Engineer: The target is an anti-sigma factor antagonist from a Verrucomicrobiota bacterium: MQIIVKKKDPAIILSIHGHFNAGDAPEFERIFNQHLDAGERRFVLNMAELTLINSAGLCSILATAKKIKERDGNLVVCALQGEALKVFEISGFTALFSLYPTEAAALKQV

The starting binder is an antibody Fv: VH: EVQLVESGGNLVQPGGSLRLSCEVSGFTISDYFLSWVRQAPGQGLEWLSIIWLGNATNYAESVKDRFTISRPDSKNTLYLQMNSLRAEDTGTYFCARLEYEGHLLMVVWGQGTTVTVSS VL: DIQMTQSPSSLSASVGDRVTITCQASQDIYIDLNWYQQKPGKAPKLLIYGASRLETGVSSKFSGSGSGTHFTLTISSLQPEDIATYYCQQSYDLTRSFGGGTKVEIK

Predicted complex (target, then binder):
Amino acid sequence: MQIIVKKKDPAIILSIHGHFNAGDAPEFERIFNQHLDAGERRFVLNMAELTLINSAGLCSILATAKKIKERDGNLVVCALQGEALKVFEISGFTALFSLYPTEAAALKQV
Amino acid sequence: EVQLVESGGNLVQPGGSLRLSCEVSGFTISDYFLSWVRQAPGQGLEWLSIIWLGNATNYAESVKDRFTISRPDSKNTLYLQMNSLRAEDTGTYFCARLEYEGHLLMVVWGQGTTVTVSS
Amino acid sequence: DIQMTQSPSSLSASVGDRVTITCQASQDIYIDLNWYQQKPGKAPKLLIYGASRLETGVSSKFSGSGSGTHFTLTISSLQPEDIATYYCQQSYDLTRSFGGGTKVEIK
Repeated sequence: MQIIVKKKDPAIILSIHGHFNAGDAPEFERIFNQHLDAGERRFVLNMAELTLINSAGLCSILATAKKIKERDGNLVVCALQGEALKVFEISGFTALFSLYPTEAAALKQV
Repeated sequence: EVQLVESGGNLVQPGGSLRLSCEVSGFTISDYFLSWVRQAPGQGLEWLSIIWLGNATNYAESVKDRFTISRPDSKNTLYLQMNSLRAEDTGTYFCARLEYEGHLLMVVWGQGTTVTVSS
Repeated sequence: DIQMTQSPSSLSASVGDRVTITCQASQDIYIDLNWYQQKPGKAPKLLIYGASRLETGVSSKFSGSGSGTHFTLTISSLQPEDIATYYCQQSYDLTRSFGGGTKVEIK
């Protein structure tokens, strides 16, 4: 898994590339915690390049979204597609997040 | 203290139905992921079902379409509705609370309730 | 469904012996493999998670290793209190399938 972080004020955008598995969860969560501790509250998770995600990856995203909300922040998801979208649908996770078709649409709502 | 207590295990005929309960204490049931696991006499553990945050559900293929997991928010109780029971459904049924530690893990277990399906 | 195959199904060893139990997955599950101990008449107890991480309060005589499709649980020095059946469990997909178990006895 690769995570590309960019800032488009006032949001932090995390783009996930490749496979999101249990071994990737600590780095994913650490990056969010660093930005949360630095005072960031608006997050976009861009899934355009996510090819595969397992249950540990799903749980990591859910735990992160809860932590952000507890700090009065917001996490939105965009560009979810392909096999990863199927996993979100089967798990019922599509109902748990604000989902947008594009990063631009997500940035308007975060 | 966190506790899970299963009940409702009984003798039932093949084709019958039974509802198991798992009463929880020491935590709010809707804040956690929960599972049912069974064990036939002298046999291994068999995972049956999970209920996720947001109440999405998944089942083992062996019980899909016959069993339903649920947790009405106001009752602090997890249920397993078992329909069309078969002899192979005989066993001890456990509920488990899952903990998230980078992985979703079955950490807290009940003591089990026994179901016997016999003609 | 992801199938988990444990071996051996049972073993006997002497007090103080090093014991190794193996678990194979029917597909690549990365490190999403957990180990449980079950003593007769009791509920299971989590020992190891994420292939190699020791659960809080569990003795360091238990250790786990592996990734992908092949995993091991090791008991460094077998004692009478370790008589139990040991189960691997995958937590990779939306299910949580267990292996068939390994019954460990003292001879």

Where do they meet?

Analyst: The site is mostly helical, taking in parts of target stretches A22 to E29, S55 to K66 and V87 to L96, with N21, L52, N54 and G92 in loops. Numbering is sequential along each chain, not by an antibody scheme. All structures and outcomes here are computed predictions, not laboratory measurements.

Engineer: With the start as the reference, what do heavy-chain W52F and Y100L do?

Analyst: W52 in CDR-H2 rests against target F93, while Y100 in CDR-H3 hydrogen-bonds to target E29 and lies against C59, S60 and A63. The modelled interaction gets weaker. No reliable pose emerges, so neither swap can be singled out.

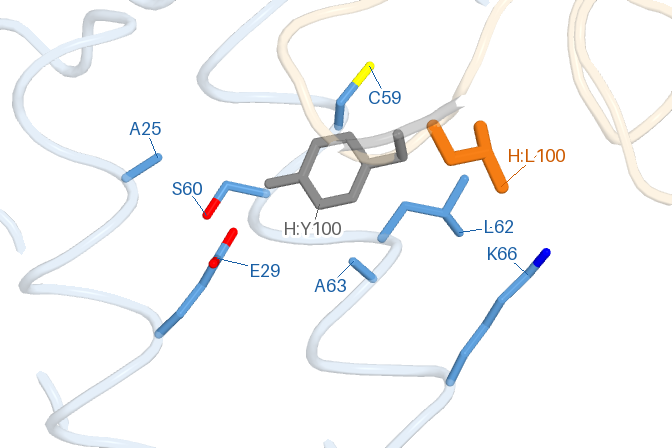
Heavy-chain Y100L near target E29, C59 and A63, with the old side chain gray, the new one orange and target residues blue. Each close-up shows one of several predicted models, with close polar atoms joined by dashes; the text goes by what most predictions agree on, which may be fewer bonds.

Engineer: And heavy-chain G54A with light-chain Y92T?

Analyst: G54 in CDR-H2 grazes target L96. Y92 in CDR-L3 leans on target N54 and shares a backbone hydrogen bond with S55. This variant is inferior by the score. Its placement is uncertain, though threonine may cover target N54 less well than a ring.

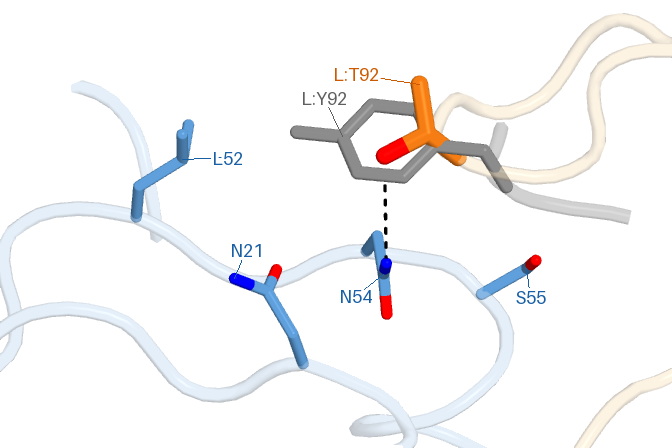
Light-chain Y92T beside target N54 and S55.

Engineer: What about heavy-chain A56K and Y100W?

Analyst: Heavy-chain A56 sits against target G92, and Y100 bonds to target E29. The modelled interaction gets far weaker, with no dependable pose. Both swaps add bulk, so crowding is plausible.

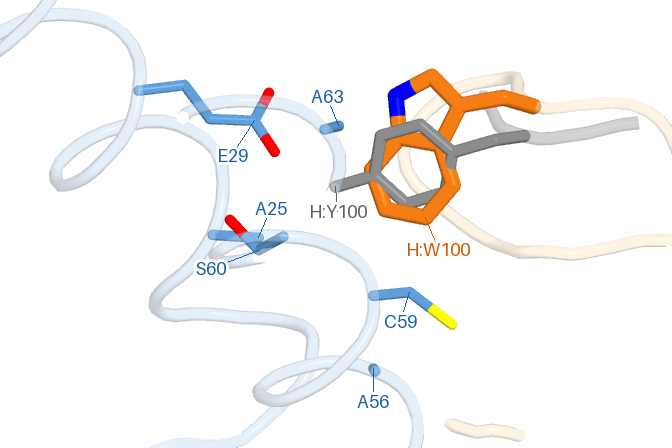
Heavy-chain Y100W, overlaid on the earlier pose, near target E29, C59 and S60.

Engineer: Suppose heavy-chain D31Y and Y100L come with light-chain Y30V and S91D.

Analyst: Besides Y100's contacts, heavy-chain D31 brushes target K66, light-chain Y30 rests on target N21, and light-chain S91 skims target S55. The result is inferior by the score. Without a trustworthy structure, the cause stays open.

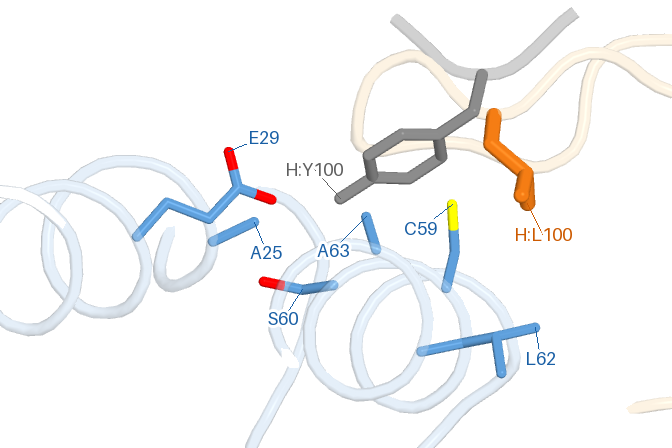
Heavy-chain Y100L among target E29, C59, S60 and A63.

Engineer: How does heavy-chain H103Y fare with light-chain D32E?

Analyst: H103 in CDR-H3 only just reaches target A22, and D32 in CDR-L1 hydrogen-bonds to target N54. The modelled interaction gets stronger, making this the reference. Both new side chains settle against target A22, and E32 bonds to its backbone while keeping the N54 bond. Glutamate's extra methylene and tyrosine's larger ring probably supply useful reach, though their contributions are not separated.

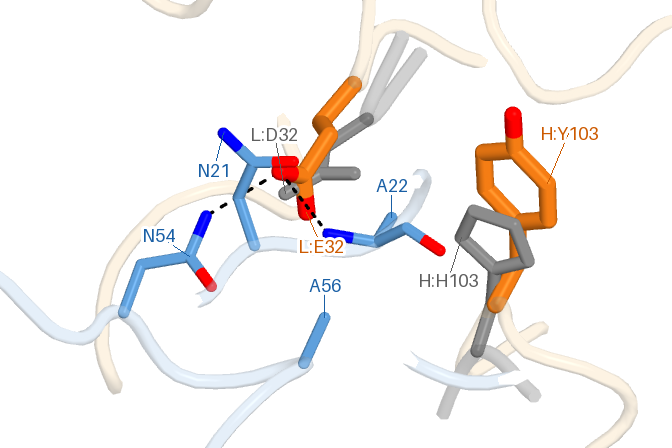
Light-chain D32E and heavy-chain H103Y around target A22 and N54.

Engineer: What follows from heavy-chain S30A, G102A and Y103W plus light-chain L94M?

Analyst: S30 has no lasting contact, G102 brushes target A22, A25 and A56, and Y103 meets target A22. L94 nestles against target S55, I90 and S91. By the score, this variant is far inferior. Its pose is unresolved; perhaps the enlarged CDR-H3 no longer fits against the target alanines.

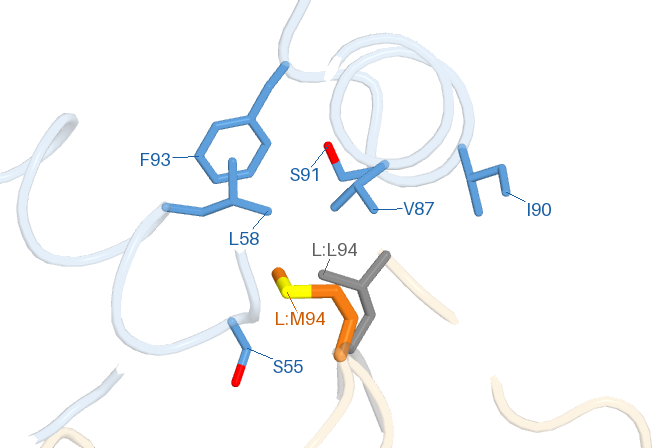
Light-chain L94M, overlaid on the earlier pose, near target V87, I90 and S91.

Engineer: Take heavy-chain G54A, Y100L and L104F with light-chain D93G.

Analyst: G54 grazes target L96, Y100 here bonds to target E29 and S60, L104 contacts target C59, and D93 has a backbone hydrogen bond with target S55. The modelled interaction is about unchanged, so the reference stays. A54 meets target G92 and F104 spreads over target S55, L58 and C59, but L100 and G93 make only glancing contact. Added packing may offset the lost hydrogen bonds.

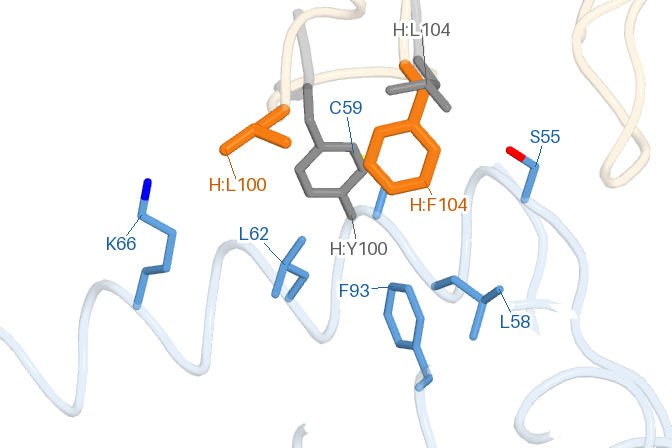
Heavy-chain Y100L and L104F near target S55, L58 and C59, with the old binder overlaid on the new pose.

Engineer: And just heavy-chain G54A and L104F?

Analyst: The old residues again graze target L96 and contact target C59, respectively. This pair is inferior by the score and has no settled pose. The comparison suggests that heavy-chain Y100L, light-chain D93G or both help accommodate it.

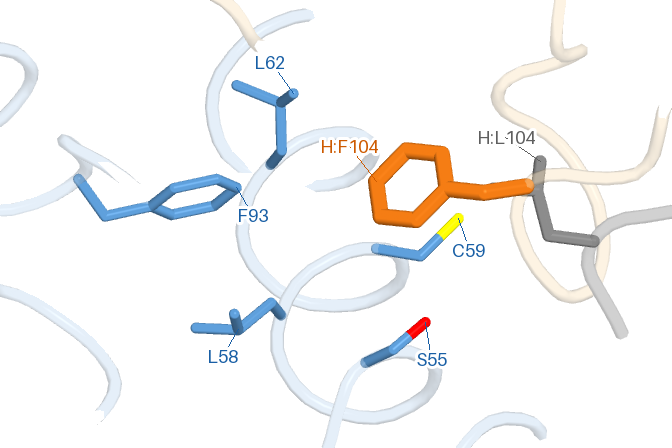
Heavy-chain L104F beside target L58, C59 and F93.

Engineer: What if heavy-chain G54A accompanies light-chain Y30S?

Analyst: G54 lies at the edge of target L96, and Y30 rests on target N21. The modelled interaction gets stronger, and both swaps enter the reference. A54 fits against target G92, while S30 hardly reaches N21. The methyl may fill a small gap, but earlier variants containing G54A bring no gain, so shedding the tyrosine may matter too.

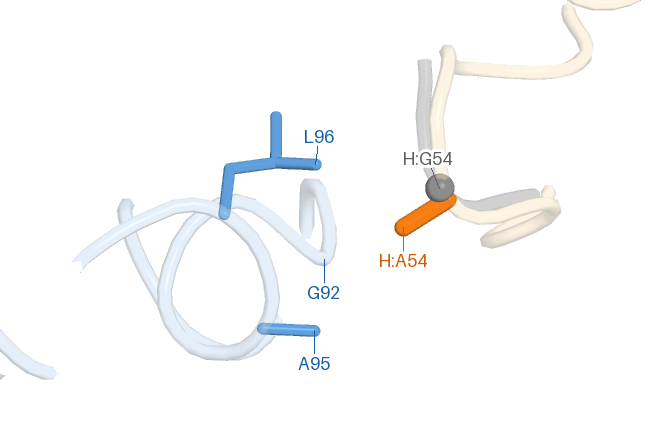
Heavy-chain G54A near target G92, A95 and L96, with the old binder overlaid on the new pose.

Engineer: How about heavy-chain F33V, N55G, Y100L and L104F?

Analyst: F33 in CDR-H1 contacts target C59 and F93, while N55 has no stable partner. Y100 bonds to target E29, and both it and L104 touch target C59. The variant is superior by the score and becomes the reference.

V33 and G55 make no steady contact, L100 meets target C59, and F104 covers target S55, C59 and F93. Heavy-chain Y103 gains target A25, A56 and C59, although heavy-chain W52 loses F93. Removing rings at 33 and 100 plausibly makes room for those at 103 and 104, which would explain why L104F depends on its company.

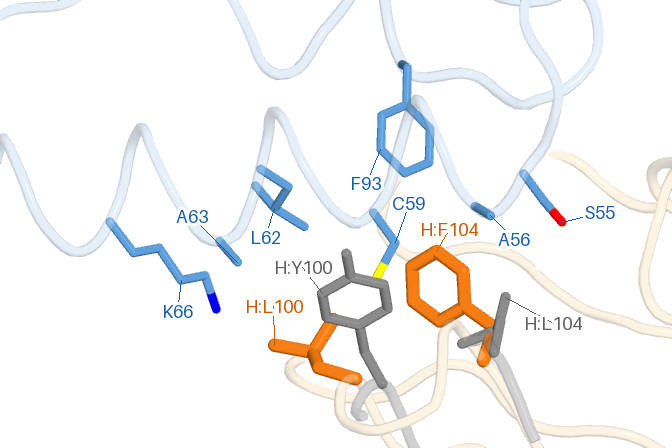
Heavy-chain Y100L and L104F near target S55, C59 and F93.

Engineer: What happens with heavy-chain L34F and light-chain D93G?

Analyst: L34 has no persistent target contact, and D93 makes its backbone bond with target S55. The modelled interaction gets stronger, and this is the new reference. F34 also stays off the target, and G93 keeps the bond. Light-chain L94 gains target V87, but heavy-chain A54 loses target G92 and light-chain R96 loses a hydrogen bond to target S55. These contacts do not clearly explain the gain.

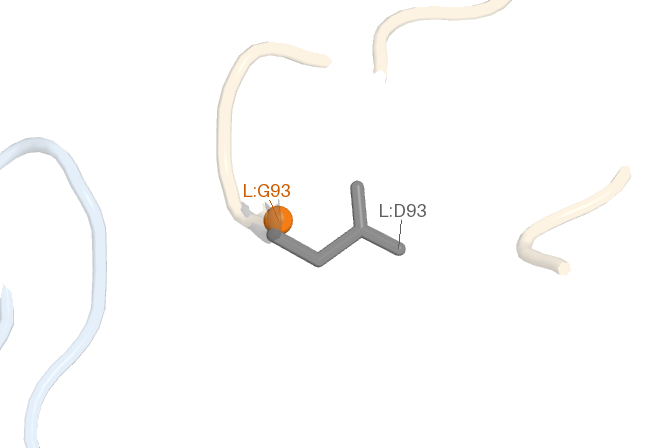
Light-chain D93G, with no target residue close enough to draw.

Engineer: And heavy-chain L100N with F104Y?

Analyst: L100 lies against target C59 and K66, and F104 against target S55, C59 and F93. The variant is far inferior by the score, with no credible pose. Both swaps bring polar groups to a largely nonpolar patch, where they may shed water without finding partners.

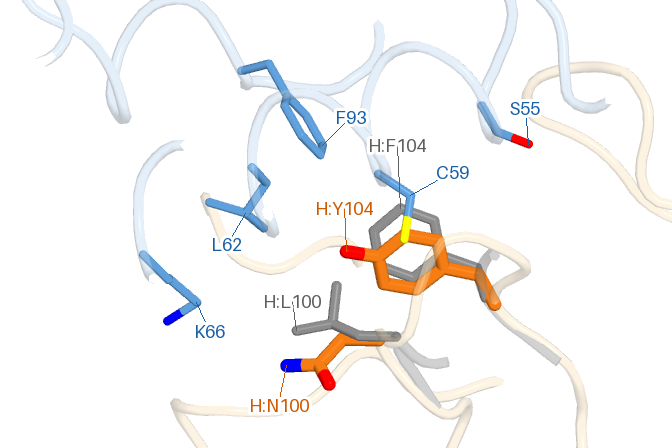
Heavy-chain F104Y and L100N, overlaid on the earlier pose, near target C59, K66 and F93.

Engineer: What do light-chain I31L and R96A give?

Analyst: I31 sits against target G23, and R96 just brushes target S55. The modelled interaction gets much weaker, and the new contacts cannot be read. Altered branching at 31 or lost loop support from arginine could be responsible.

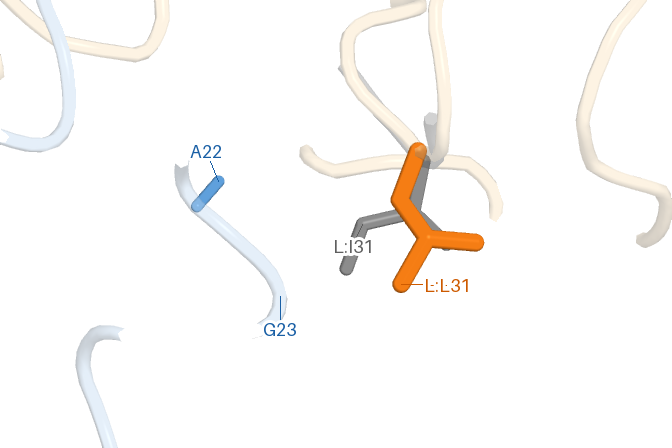
Light-chain I31L, overlaid on the earlier pose, beside target A22 and G23.

Engineer: Consider heavy-chain N58T with light-chain Y92L.

Analyst: N58 skims target I90, while Y92 lies against target N54 and has a backbone hydrogen bond with it. This is far inferior by the score, and its placement is unreliable. Both variants replacing Y92 lose ground, suggesting its ring matters, though neither isolates it.

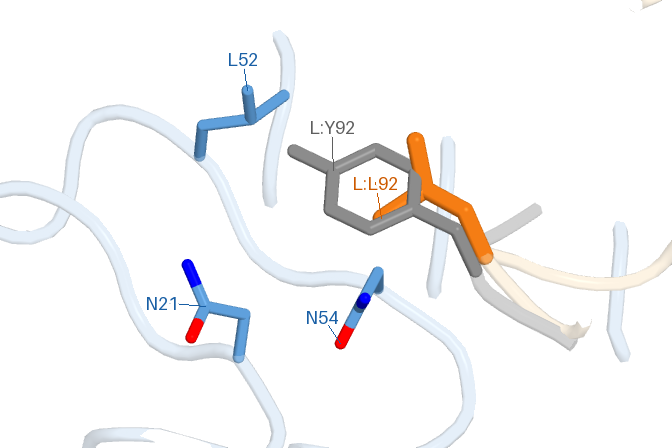
Light-chain Y92L, overlaid on the earlier pose, near target N21, L52 and N54.

Engineer: What about heavy-chain L100M and light-chain E32L?

Analyst: L100 contacts target C59 and K66, and E32 bonds to target N54 and the A22 backbone. The modelled interaction gets far weaker. No firm pose results, but leucine's side chain cannot make those hydrogen bonds, a likely cost.

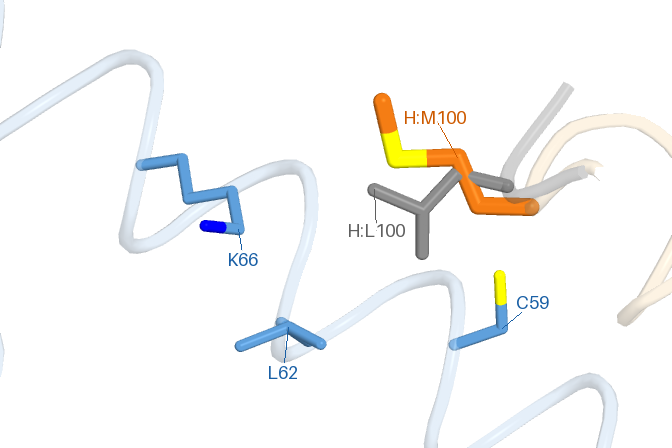
Heavy-chain L100M, overlaid on the earlier pose, near target C59, L62 and K66.

Engineer: And heavy-chain L100W with Y103I?

Analyst: L100 has those same partners. In the reference, Y103 spans target A22, A25, A56, C59 and S60 and hydrogen-bonds to E29. The variant comes out far inferior by the score, its geometry uncertain. Isoleucine probably cannot cover that surface, and tryptophan may crowd its neighbours.

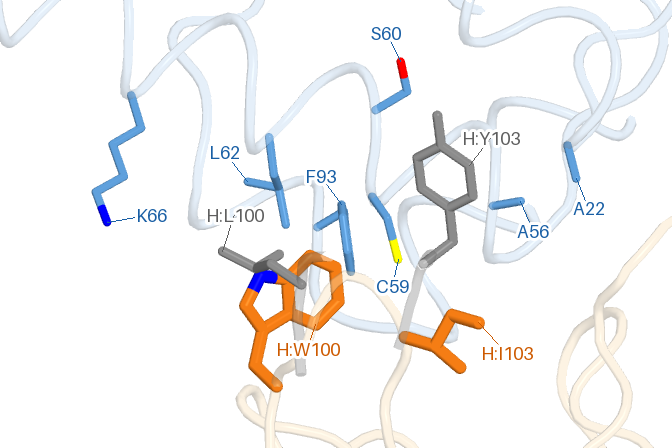
Heavy-chain Y103I and L100W near target A22, C59 and K66.

Engineer: How do heavy-chain Y103H and light-chain E32D compare?

Analyst: They restore the starting residues where Y103 bonds to target E29 and E32 bridges target A22 and N54. The modelled interaction gets weaker. H103 only skims the surface, and D32 keeps target N54 but loses A22. Light-chain S91 and G93 also lose their backbone bonds with target S55. Reach again seems to matter.

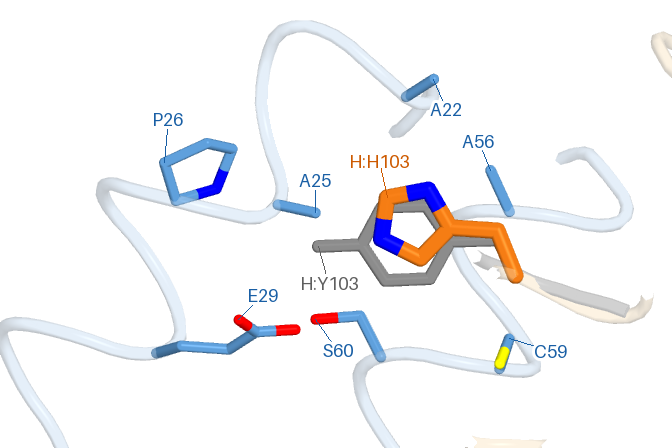
Heavy-chain Y103H near target A25, E29, A56 and C59.

Engineer: What of heavy-chain Y103F with light-chain S30T?

Analyst: Y103 bonds to target E29, and S30 in this reference bonds to target N21. The variant is inferior by the score. F103 retains most of the packing and T30 rests on N21, but both hydrogen bonds disappear, and either loss could explain the decline.

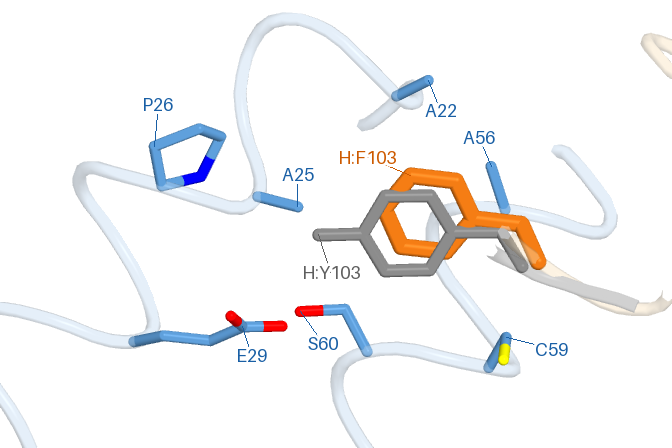
Heavy-chain Y103F near target A22, A25, E29 and C59.

Engineer: Which design is best overall?

Analyst: It is the reference carrying heavy-chain F33V, L34F, G54A, N55G, Y100L, H103Y and L104F with light-chain Y30S, D32E and D93G. It is far superior to the start by the score, and its predicted interface is moderately confident.

Its sequence is: VH: EVQLVESGGNLVQPGGSLRLSCEVSGFTISDYVFSWVRQAPGQGLEWLSIIWLAGATNYAESVKDRFTISRPDSKNTLYLQMNSLRAEDTGTYFCARLELEGYFLMVVWGQGTTVTVSS VL: DIQMTQSPSSLSASVGDRVTITCQASQDISIELNWYQQKPGKAPKLLIYGASRLETGVSSKFSGSGSGTHFTLTISSLQPEDIATYYCQQSYGLTRSFGGGTKVEIK

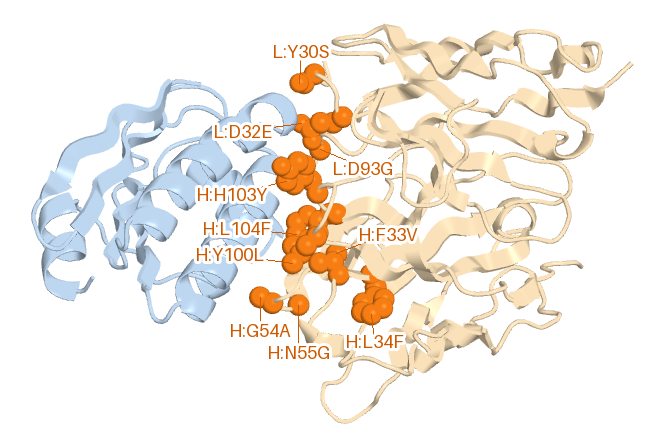
The whole final complex, with the target pale blue, the binder pale orange and side chains that differ from the start as orange spheres.

Engineer: So what does this target want from a binder?

Analyst: The predictions favor a CDR-H3 fitted around target C59. That means tyrosine at heavy-chain 103, covering the target alanines and bonding to E29, phenylalanine at 104, reaching target F93, and leucine at 100, accompanied by a small residue at 33. Nearby, heavy-chain W52, L53, A54 and A56 offer largely nonpolar surfaces to target L62, S91 and L96.

On the light chain, they favor glutamate at 32, long enough to bridge target A22 and N54, serine at 30 for target N21, and isoleucine at 31 against target G23. Light-chain Y92 and the surrounding backbone engage target N54 and S55, while light-chain L94 covers target V87, I90 and S91.

They disfavor variants with polar swaps at heavy-chain 100 and 104, tryptophan at 100, or replacements for Y103, as well as those that give up light-chain I31, E32, Y92 or R96. Because the swaps come in groups, these preferences hold most safely for combinations.